# Side-chain replacements in a nanobody against an AfsR/SARP family regulator

The nanobody covers a largely helical surface of its target, a bacterial transcriptional regulator of the AfsR/SARP family. Leucine, valine and phenylalanine side chains lie there among polar and charged groups. All structures described here, and every gain, loss or lack of change in binding, are computed rather than measured.

Target sequence: MGRPVGFFERERYRQLRLHALEDMCARRRDQSRYADALRLGLLAVQSEPLRETAHRQVMQVHLAEGNAGEALRQYDGFRRLLQAELGLPPSSAMRSLVDDVRHSGP

Starting nanobody sequence: QVQLVESGGGSVQAGGSLRLSCAASGNTSRIYGMGWFRQGPGKEREGVASILILFGYTYYTDSVKGRFTISQDNAKNTIYLQMNSLKPEDTAMYFCAGSKKFLVLVLEEEDIEYWGRGTQVTVSS

Structure prediction before any mutation:
Amino acid sequence: MGRPVGFFERERYRQLRLHALEDMCARRRDQSRYADALRLGLLAVQSEPLRETAHRQVMQVHLAEGNAGEALRQYDGFRRLLQAELGLPPSSAMRSLVDDVRHSGP
Amino acid sequence: QVQLVESGGGSVQAGGSLRLSCAASGNTSRIYGMGWFRQGPGKEREGVASILILFGYTYYTDSVKGRFTISQDNAKNTIYLQMNSLKPEDTAMYFCAGSKKFLVLVLEEEDIEYWGRGTQVTVSS
């Protein structure tokens, strides 16, 4: 069945949905509902796998739950995916977050 | 250009365990999902378990949850299926599968680019 809306309307809807998923993920994380938060964050990642903000939301869920190793795994997966598909590194903000996680010891 | 080679199949009595391995070789850089399918006598092939290679998230069909564990060794380009508490209903040809689709965790047959030749698992009562 053909779509009733044009390309720009579809793109706007896609962006609104992605922002909603990320916002819902953050709200569930703030409520300490980590399983629900992770599910929502992963839906955003699956919908747009190269979207850095979606991966950051998933990382933040892991960090809030105390799972620094899982957060770093998420980052490394994103880094490798981005390199394979676009030949780009993650943003400096994302790399700084990872550096803070790795250097949060004594 | 990708080859998947399964091993570890065999015969075991109900309640037993087996560990399947699938080594991937060739141009594997764009394989984002891997998993196991199985086909029992007179049945259609069904998905059993899958893993997202870059991220480690896993999925299991309901009938194997709690009994089977999928895992990976990225240094060896290999995935495993640890099968515990085996039942006669688990008797099937088990196939390794690889997908180029972005981050599809629950793999269907149409998502699969590469199939192994299969390894037989037989569970006797």

Residues are numbered sequentially along each chain, without an antibody numbering scheme. All three nanobody loops reach the target: CDR1 through R30 and Y32, CDR2 through L54, F55 and Y57, and CDR3 through F102 and L103. Each mutant is made from, and compared with, the current lead, which is initially the starting nanobody.

## L to Q at position 103

Nanobody L103 rests against target V45 and P49. With glutamine in its place, the mutant shows essentially unchanged predicted binding, and it is not carried forward.

Q103 keeps the contact with P49 but leaves V45. Elsewhere, nanobody F55 reaches target L81, while nanobody Y57 stops packing against target Q74. Leucine's nonpolar contact with V45 appears to be dispensable.

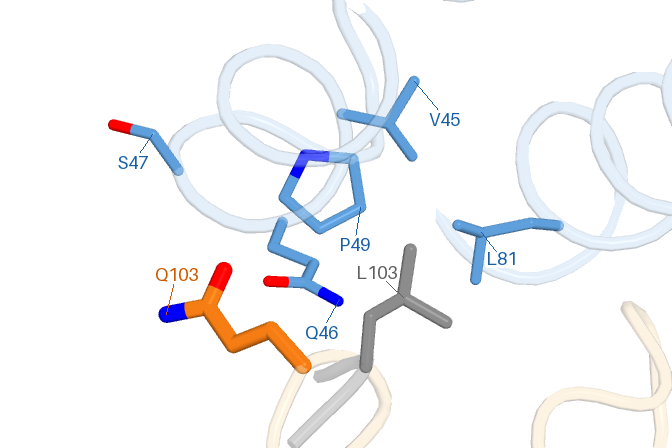
L to Q at position 103 near target V45 and P49, with the old side chain in gray, the new one in orange and target residues in blue. Dashes in these pictures mark polar contacts in a single prediction; the description keeps to bonds found in a majority of the models.

## F to Y at position 55

Nanobody F55 sits among target H55, Q74, G77 and F78, and tyrosine adds a hydroxyl to the tip of its ring. In predicted binding, this mutant is severely impaired.

No reliable bound arrangement emerges. Target G77 has no side chain and so lets a ring lie close to the helix, where there may be neither room nor a partner for a hydroxyl.

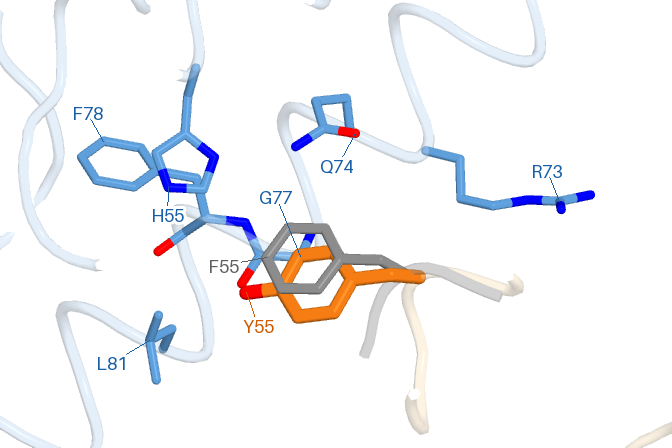
F to Y at position 55, overlaid on the lead's pose, with target H55, Q74, G77 and F78.

## F to W at position 55

Tryptophan puts a larger, double ring into the same site beside target G77 and F78. Judged against the current lead, the replacement confers greatly diminished predicted binding.

Again the complex cannot be modelled with confidence. Since both larger aromatics fare badly, the site seems closely fitted to a plain phenyl ring.

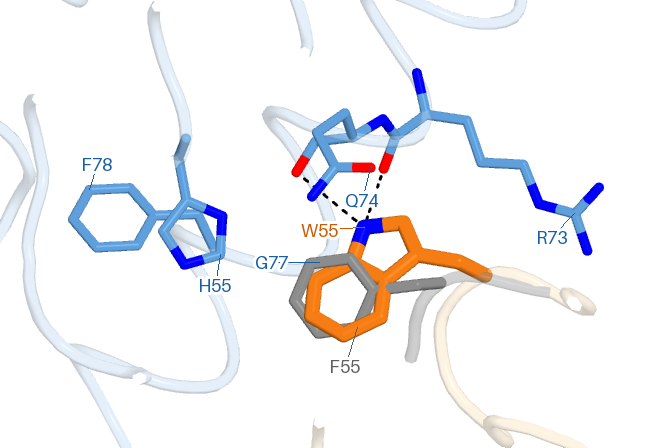
F to W at position 55, with target H55, Q74, G77 and F78.

## Y to W at position 57 and F to G at position 102

Nanobody Y57 packs against target L42 and Q74 and forms hydrogen bonds with H62 and Q74. Nanobody F102 touches target P49 and E85. The mutant, which enlarges the first ring and removes the second, is expected to bind far worse.

It has no dependable placement on the target. Either replacement could disrupt the fit, and this mutant alone cannot separate their effects.

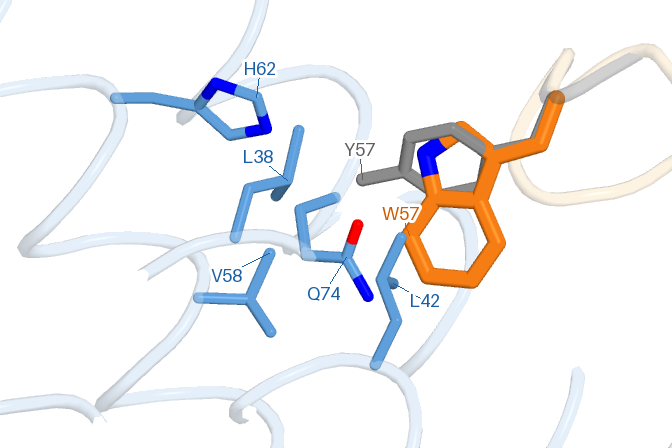
Y to W at position 57, overlaid on the lead's pose, with target L42, H62 and Q74.

## Y to F at position 57

Phenylalanine keeps the ring that nanobody Y57 lays against target L42 and Q74, but lacks its hydroxyl. According to the model, the replacement sharply lowers affinity.

The binding geometry becomes uncertain. Because only the hydroxyl is removed, the result suggests that hydrogen bonding to target H62 and Q74 is central to this position.

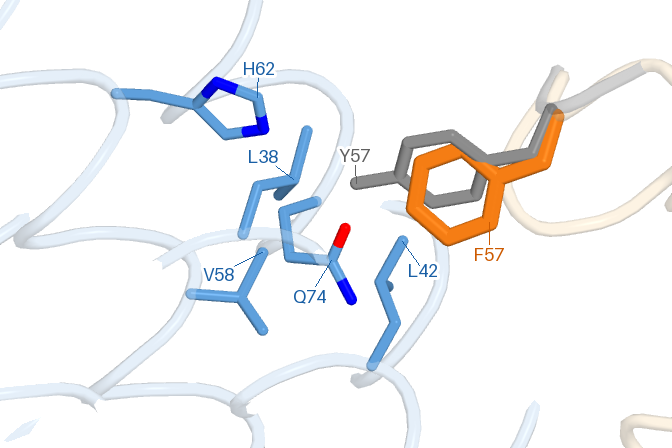
Y to F at position 57, overlaid on the lead's pose, with target L42, H62 and Q74.

## Y to N at position 32

In CDR1, Y32 leans on target L81 and forms a hydrogen bond with target E85. The asparagine mutant shows strongly reduced predicted binding.

No convincing complex is obtained. Asparagine can donate a hydrogen bond, but it is probably too short to reach E85 and cover L81 as tyrosine does.

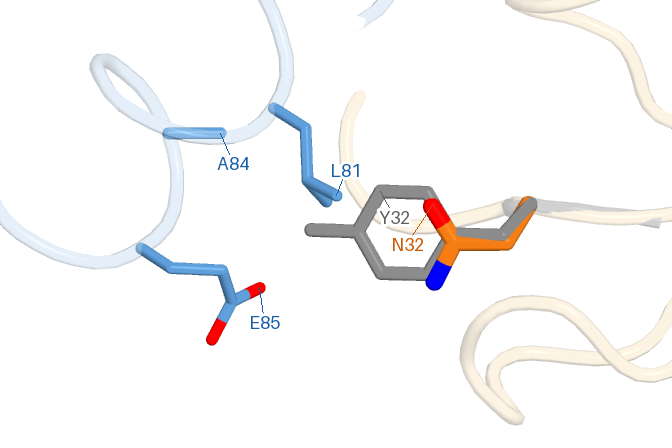
Y to N at position 32, overlaid on the lead's pose, with target L81, A84 and E85.

## Y to W at position 57

Here tryptophan alone replaces the nanobody tyrosine that contacts target L42, H62 and Q74. The computed binding is heavily impaired.

The model does not settle on a pose. The indole NH lies in a different place from a tyrosine hydroxyl, so tryptophan, like phenylalanine, probably cannot reproduce the hydrogen bonds. This replacement is enough to account for the earlier double mutant, leaving the effect of glycine at position 102 unknown.

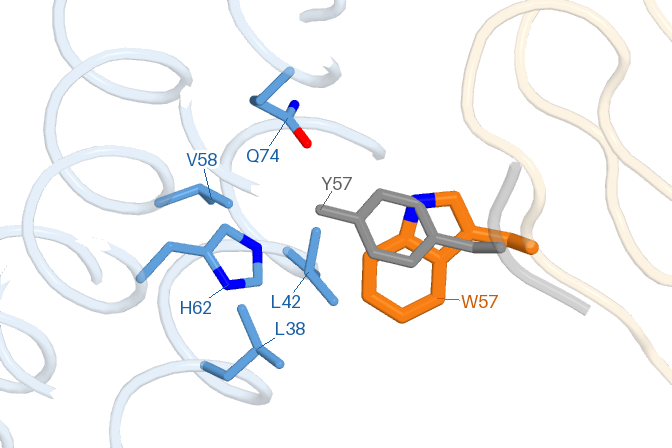
Y to W at position 57, with target L38, L42, H62 and Q74.

## F to W at position 102 and L to I at position 103

These CDR3 neighbors both touch target P49, with F102 also meeting E85 and L103 meeting V45. Relative to the current lead, the pair of replacements confers no appreciable change in predicted binding. The starting nanobody remains the lead.

W102 now lies against target V45 and P49, and I103 moves to target Q46. The loop seems able to redistribute its contacts without net gain.

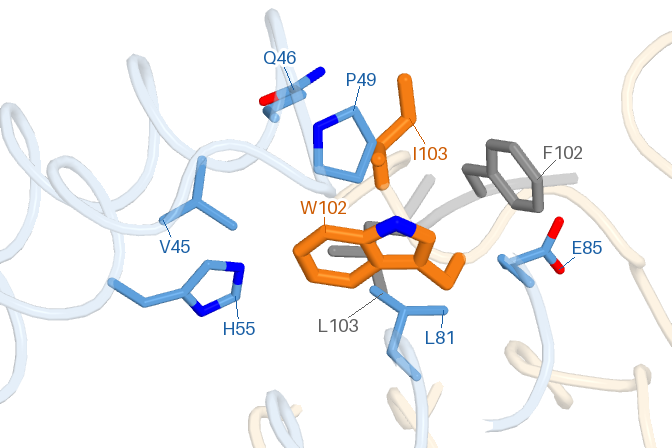
F to W at position 102 and L to I at position 103, with target V45, Q46, P49 and E85.

## L to M at position 54

Nanobody L54 packs against target R80 and L81. With methionine there, the mutant is predicted to bind much worse.

Its position on the target is poorly defined. Both residues are nonpolar, so shape may be the issue: branched leucine could fit against these helix side chains better than a longer, more flexible chain.

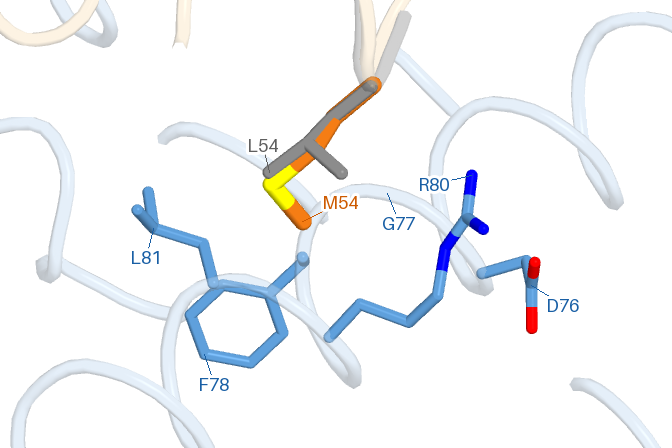
L to M at position 54, overlaid on the lead's pose, with target G77, R80 and L81.

## Y to E at position 32

Glutamate replaces the nanobody tyrosine that covers target L81 and bonds to E85. In the model, this lowers affinity.

No trustworthy pose results. Like asparagine, glutamate lacks the ring and the reach of tyrosine, and it would also bring a negative charge toward E85.

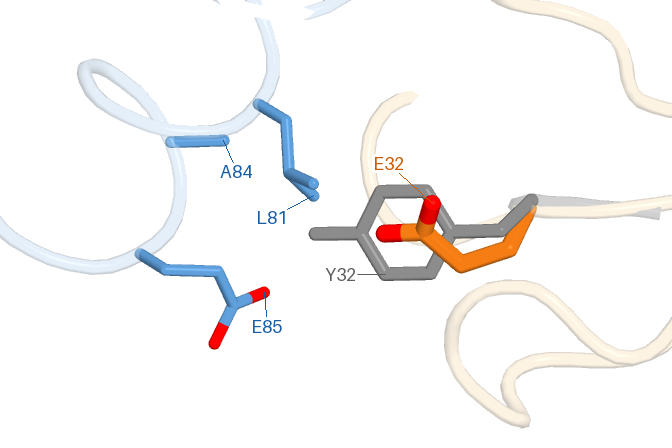
Y to E at position 32, overlaid on the lead's pose, with target L81, A84 and E85.

## L to R at position 103

Arginine puts a long, positively charged side chain where nanobody L103 meets target V45 and P49. The mutant shows greatly improved predicted binding and becomes the current lead.

R103 itself only grazes target Q46. However, nanobody F102 now packs against target V45 and Q46 as well as P49, and nanobody F55 reaches target L81. The benefit may be indirect, through a reseated loop or a more favorable charge, since no salt bridge from R103 is seen.

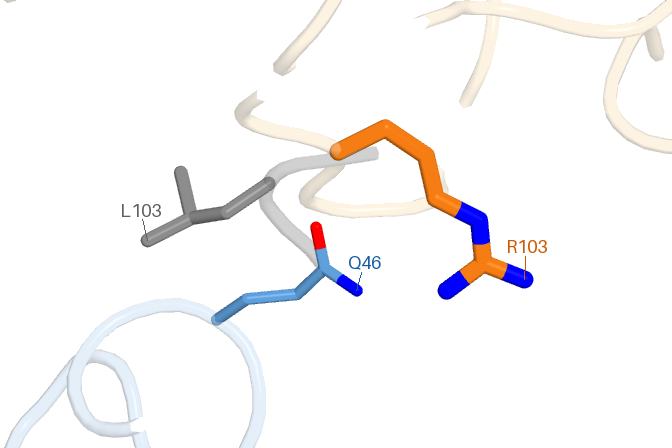
L to R at position 103, with the earlier binder overlaid on the mutant's pose, beside target Q46.

## G to L at position 56

Nanobody G56, between F55 and Y57, makes only glancing contact with target R73. With leucine here, predicted binding is markedly impaired.

L56 finds no lasting contact, and neighboring Y57 loses its hydrogen bond to target H62. Glycine may permit a backbone shape that aligns the flanking rings. The loss also agrees with the apparent importance of the Y57 hydroxyl.

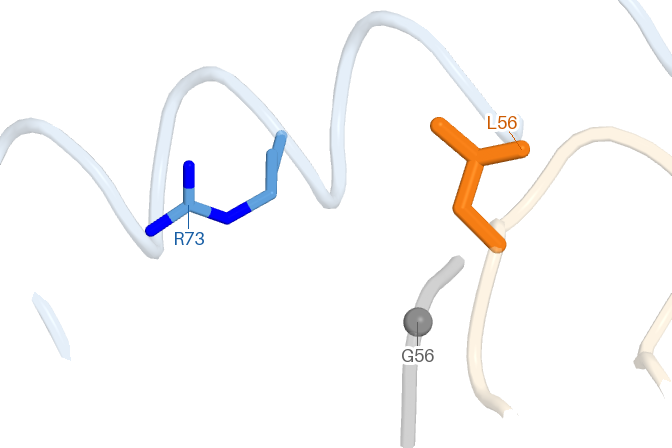
G to L at position 56, with target R73.

## R to E at position 103

Glutamate reverses the charge of nanobody R103, which just brushes target Q46. Against the current lead, the replacement confers much weaker predicted binding.

The mutant cannot be placed confidently. Positive charge fares best at this position, neutral residues are tolerated and negative charge fares badly. Electrostatics is thus a plausible explanation, perhaps involving target E48, although no direct contact establishes it.

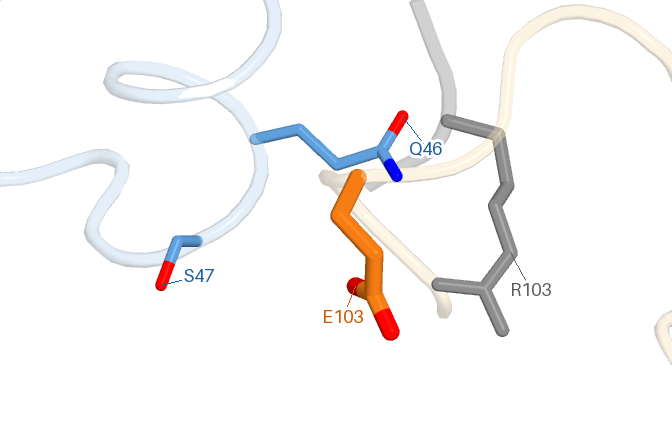
R to E at position 103, overlaid on the lead's pose, with target Q46 and S47.

## F to W at position 102

In the current lead, nanobody F102 lies against target V45, Q46 and P49. With tryptophan there, and R103 retained, the mutant is expected to bind far worse.

No clear binding mode is found. Tryptophan is tolerated alongside I103, so its effect seems to depend on context. The loop as seated with R103 may leave no room for the larger ring.

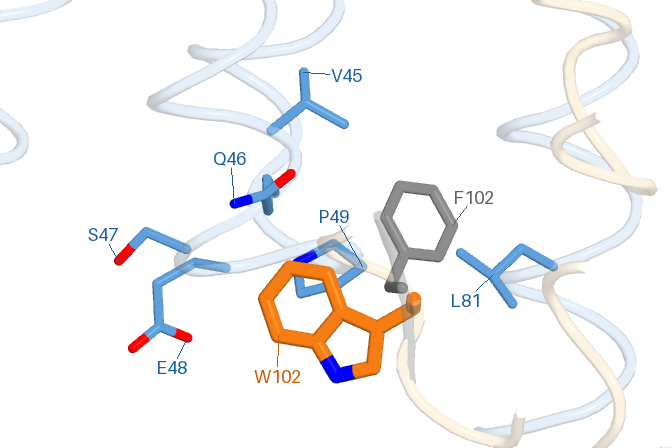
F to W at position 102, overlaid on the lead's pose, with target V45, Q46 and P49.

## F to L at position 102

Leucine offers a smaller nonpolar side chain in place of the ring that meets target V45, Q46 and P49. The model indicates that this raises affinity, and the mutant becomes the current lead.

L102 keeps the same partners. Nanobody Y32 gains packing against target E85 and nanobody Y57 against target L38, while nanobody F55 lets go of L81. A more compact residue may allow the other loops to settle better.

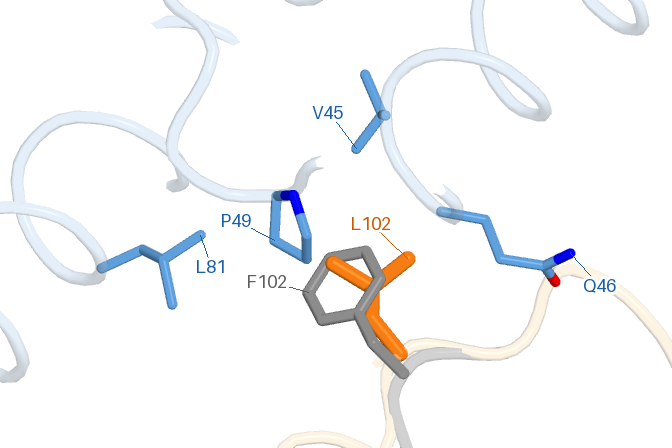
F to L at position 102, with target V45, Q46, P49 and L81.

## E to D at position 113

Nanobody E113, in CDR3, has no persistent contact with the target, and aspartate shortens it while keeping its charge. The mutant shows greatly reduced predicted binding.

The modelled complex is unreliable, and the interface contacts do not explain why. An effect on the shape of CDR3 is possible.

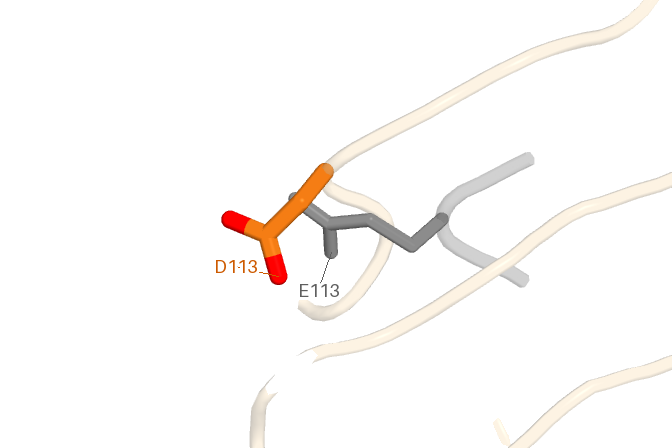
E to D at position 113, with no target residue near enough to be drawn.

## I to T at position 53 and E to P at position 108

Neither I53 in CDR2 nor E108 in CDR3 contacts the target consistently. In predicted binding, the double mutant is improved, and it becomes the current lead.

T53 and P108 also make no stable contact. The only new feature is that framework residue K76 approaches target R73, a pairing of like charges that does not explain a gain. Proline might stiffen CDR3, or threonine might adjust CDR2, but neither replacement can be credited alone.

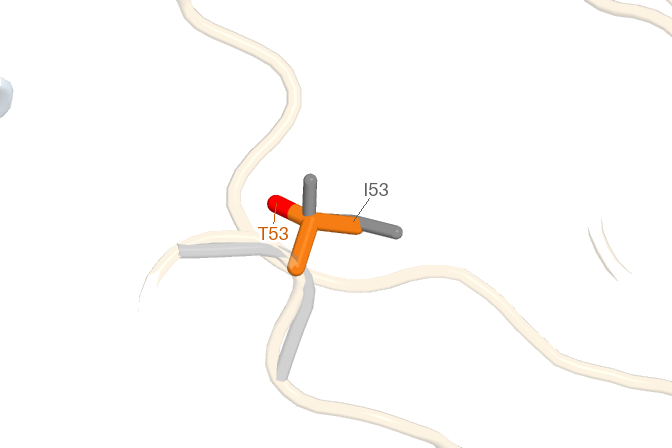
I to T at position 53, with no target residue near enough to be drawn.

## The final design

The best design overall carries I to T at position 53, F to L at position 102, L to R at position 103 and E to P at position 108. It is predicted to bind far better than the starting nanobody, with a confidently modelled interface.

Final nanobody sequence: QVQLVESGGGSVQAGGSLRLSCAASGNTSRIYGMGWFRQGPGKEREGVASILTLFGYTYYTDSVKGRFTISQDNAKNTIYLQMNSLKPEDTAMYFCAGSKKLRVLVLPEEDIEYWGRGTQVTVSS

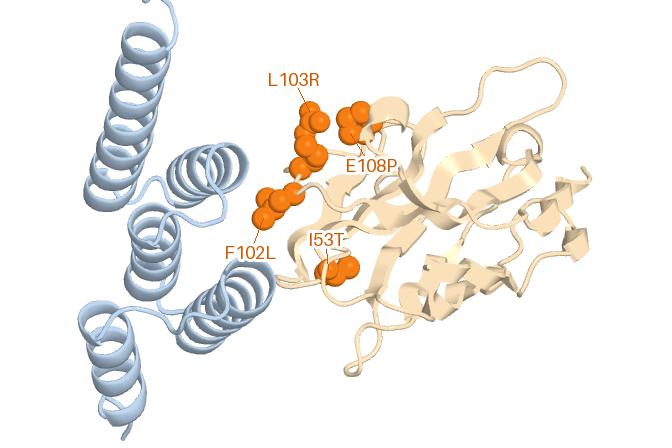
The final complex, with the target in pale blue, the nanobody in pale orange and side chains that differ from the start as orange spheres.

## What the predictions favor on this target

The predictions favor keeping the nanobody's CDR2 contacts intact. These call for a branched leucine at position 54 against target R80 and L81, a plain phenyl ring at 55 among target H55, Q74, G77 and F78, and glycine at 56. At 57, tyrosine packs against target L38 and L42 and forms hydrogen bonds with H62 and Q74. In CDR1, Y32 serves both target L81 and E85, and R30, which is not varied here, forms a salt bridge with E85.

CDR3 offers more latitude. The preferred combination is a compact nonpolar residue at 102, against target V45 and Q46, with arginine at 103. In the final model, the unchanged nanobody V104 also packs against target L42, L43 and Q46 and makes a backbone hydrogen bond to Q46.

The predictions disfavor methionine at nanobody position 54, larger rings at 55, bulk at 56, loss of the hydroxyl at 57, shorter polar residues at 32, negative charge at 103, and tryptophan at 102 beside R103. Even a conservative replacement away from the interface, such as aspartate at 113, can carry a large predicted cost.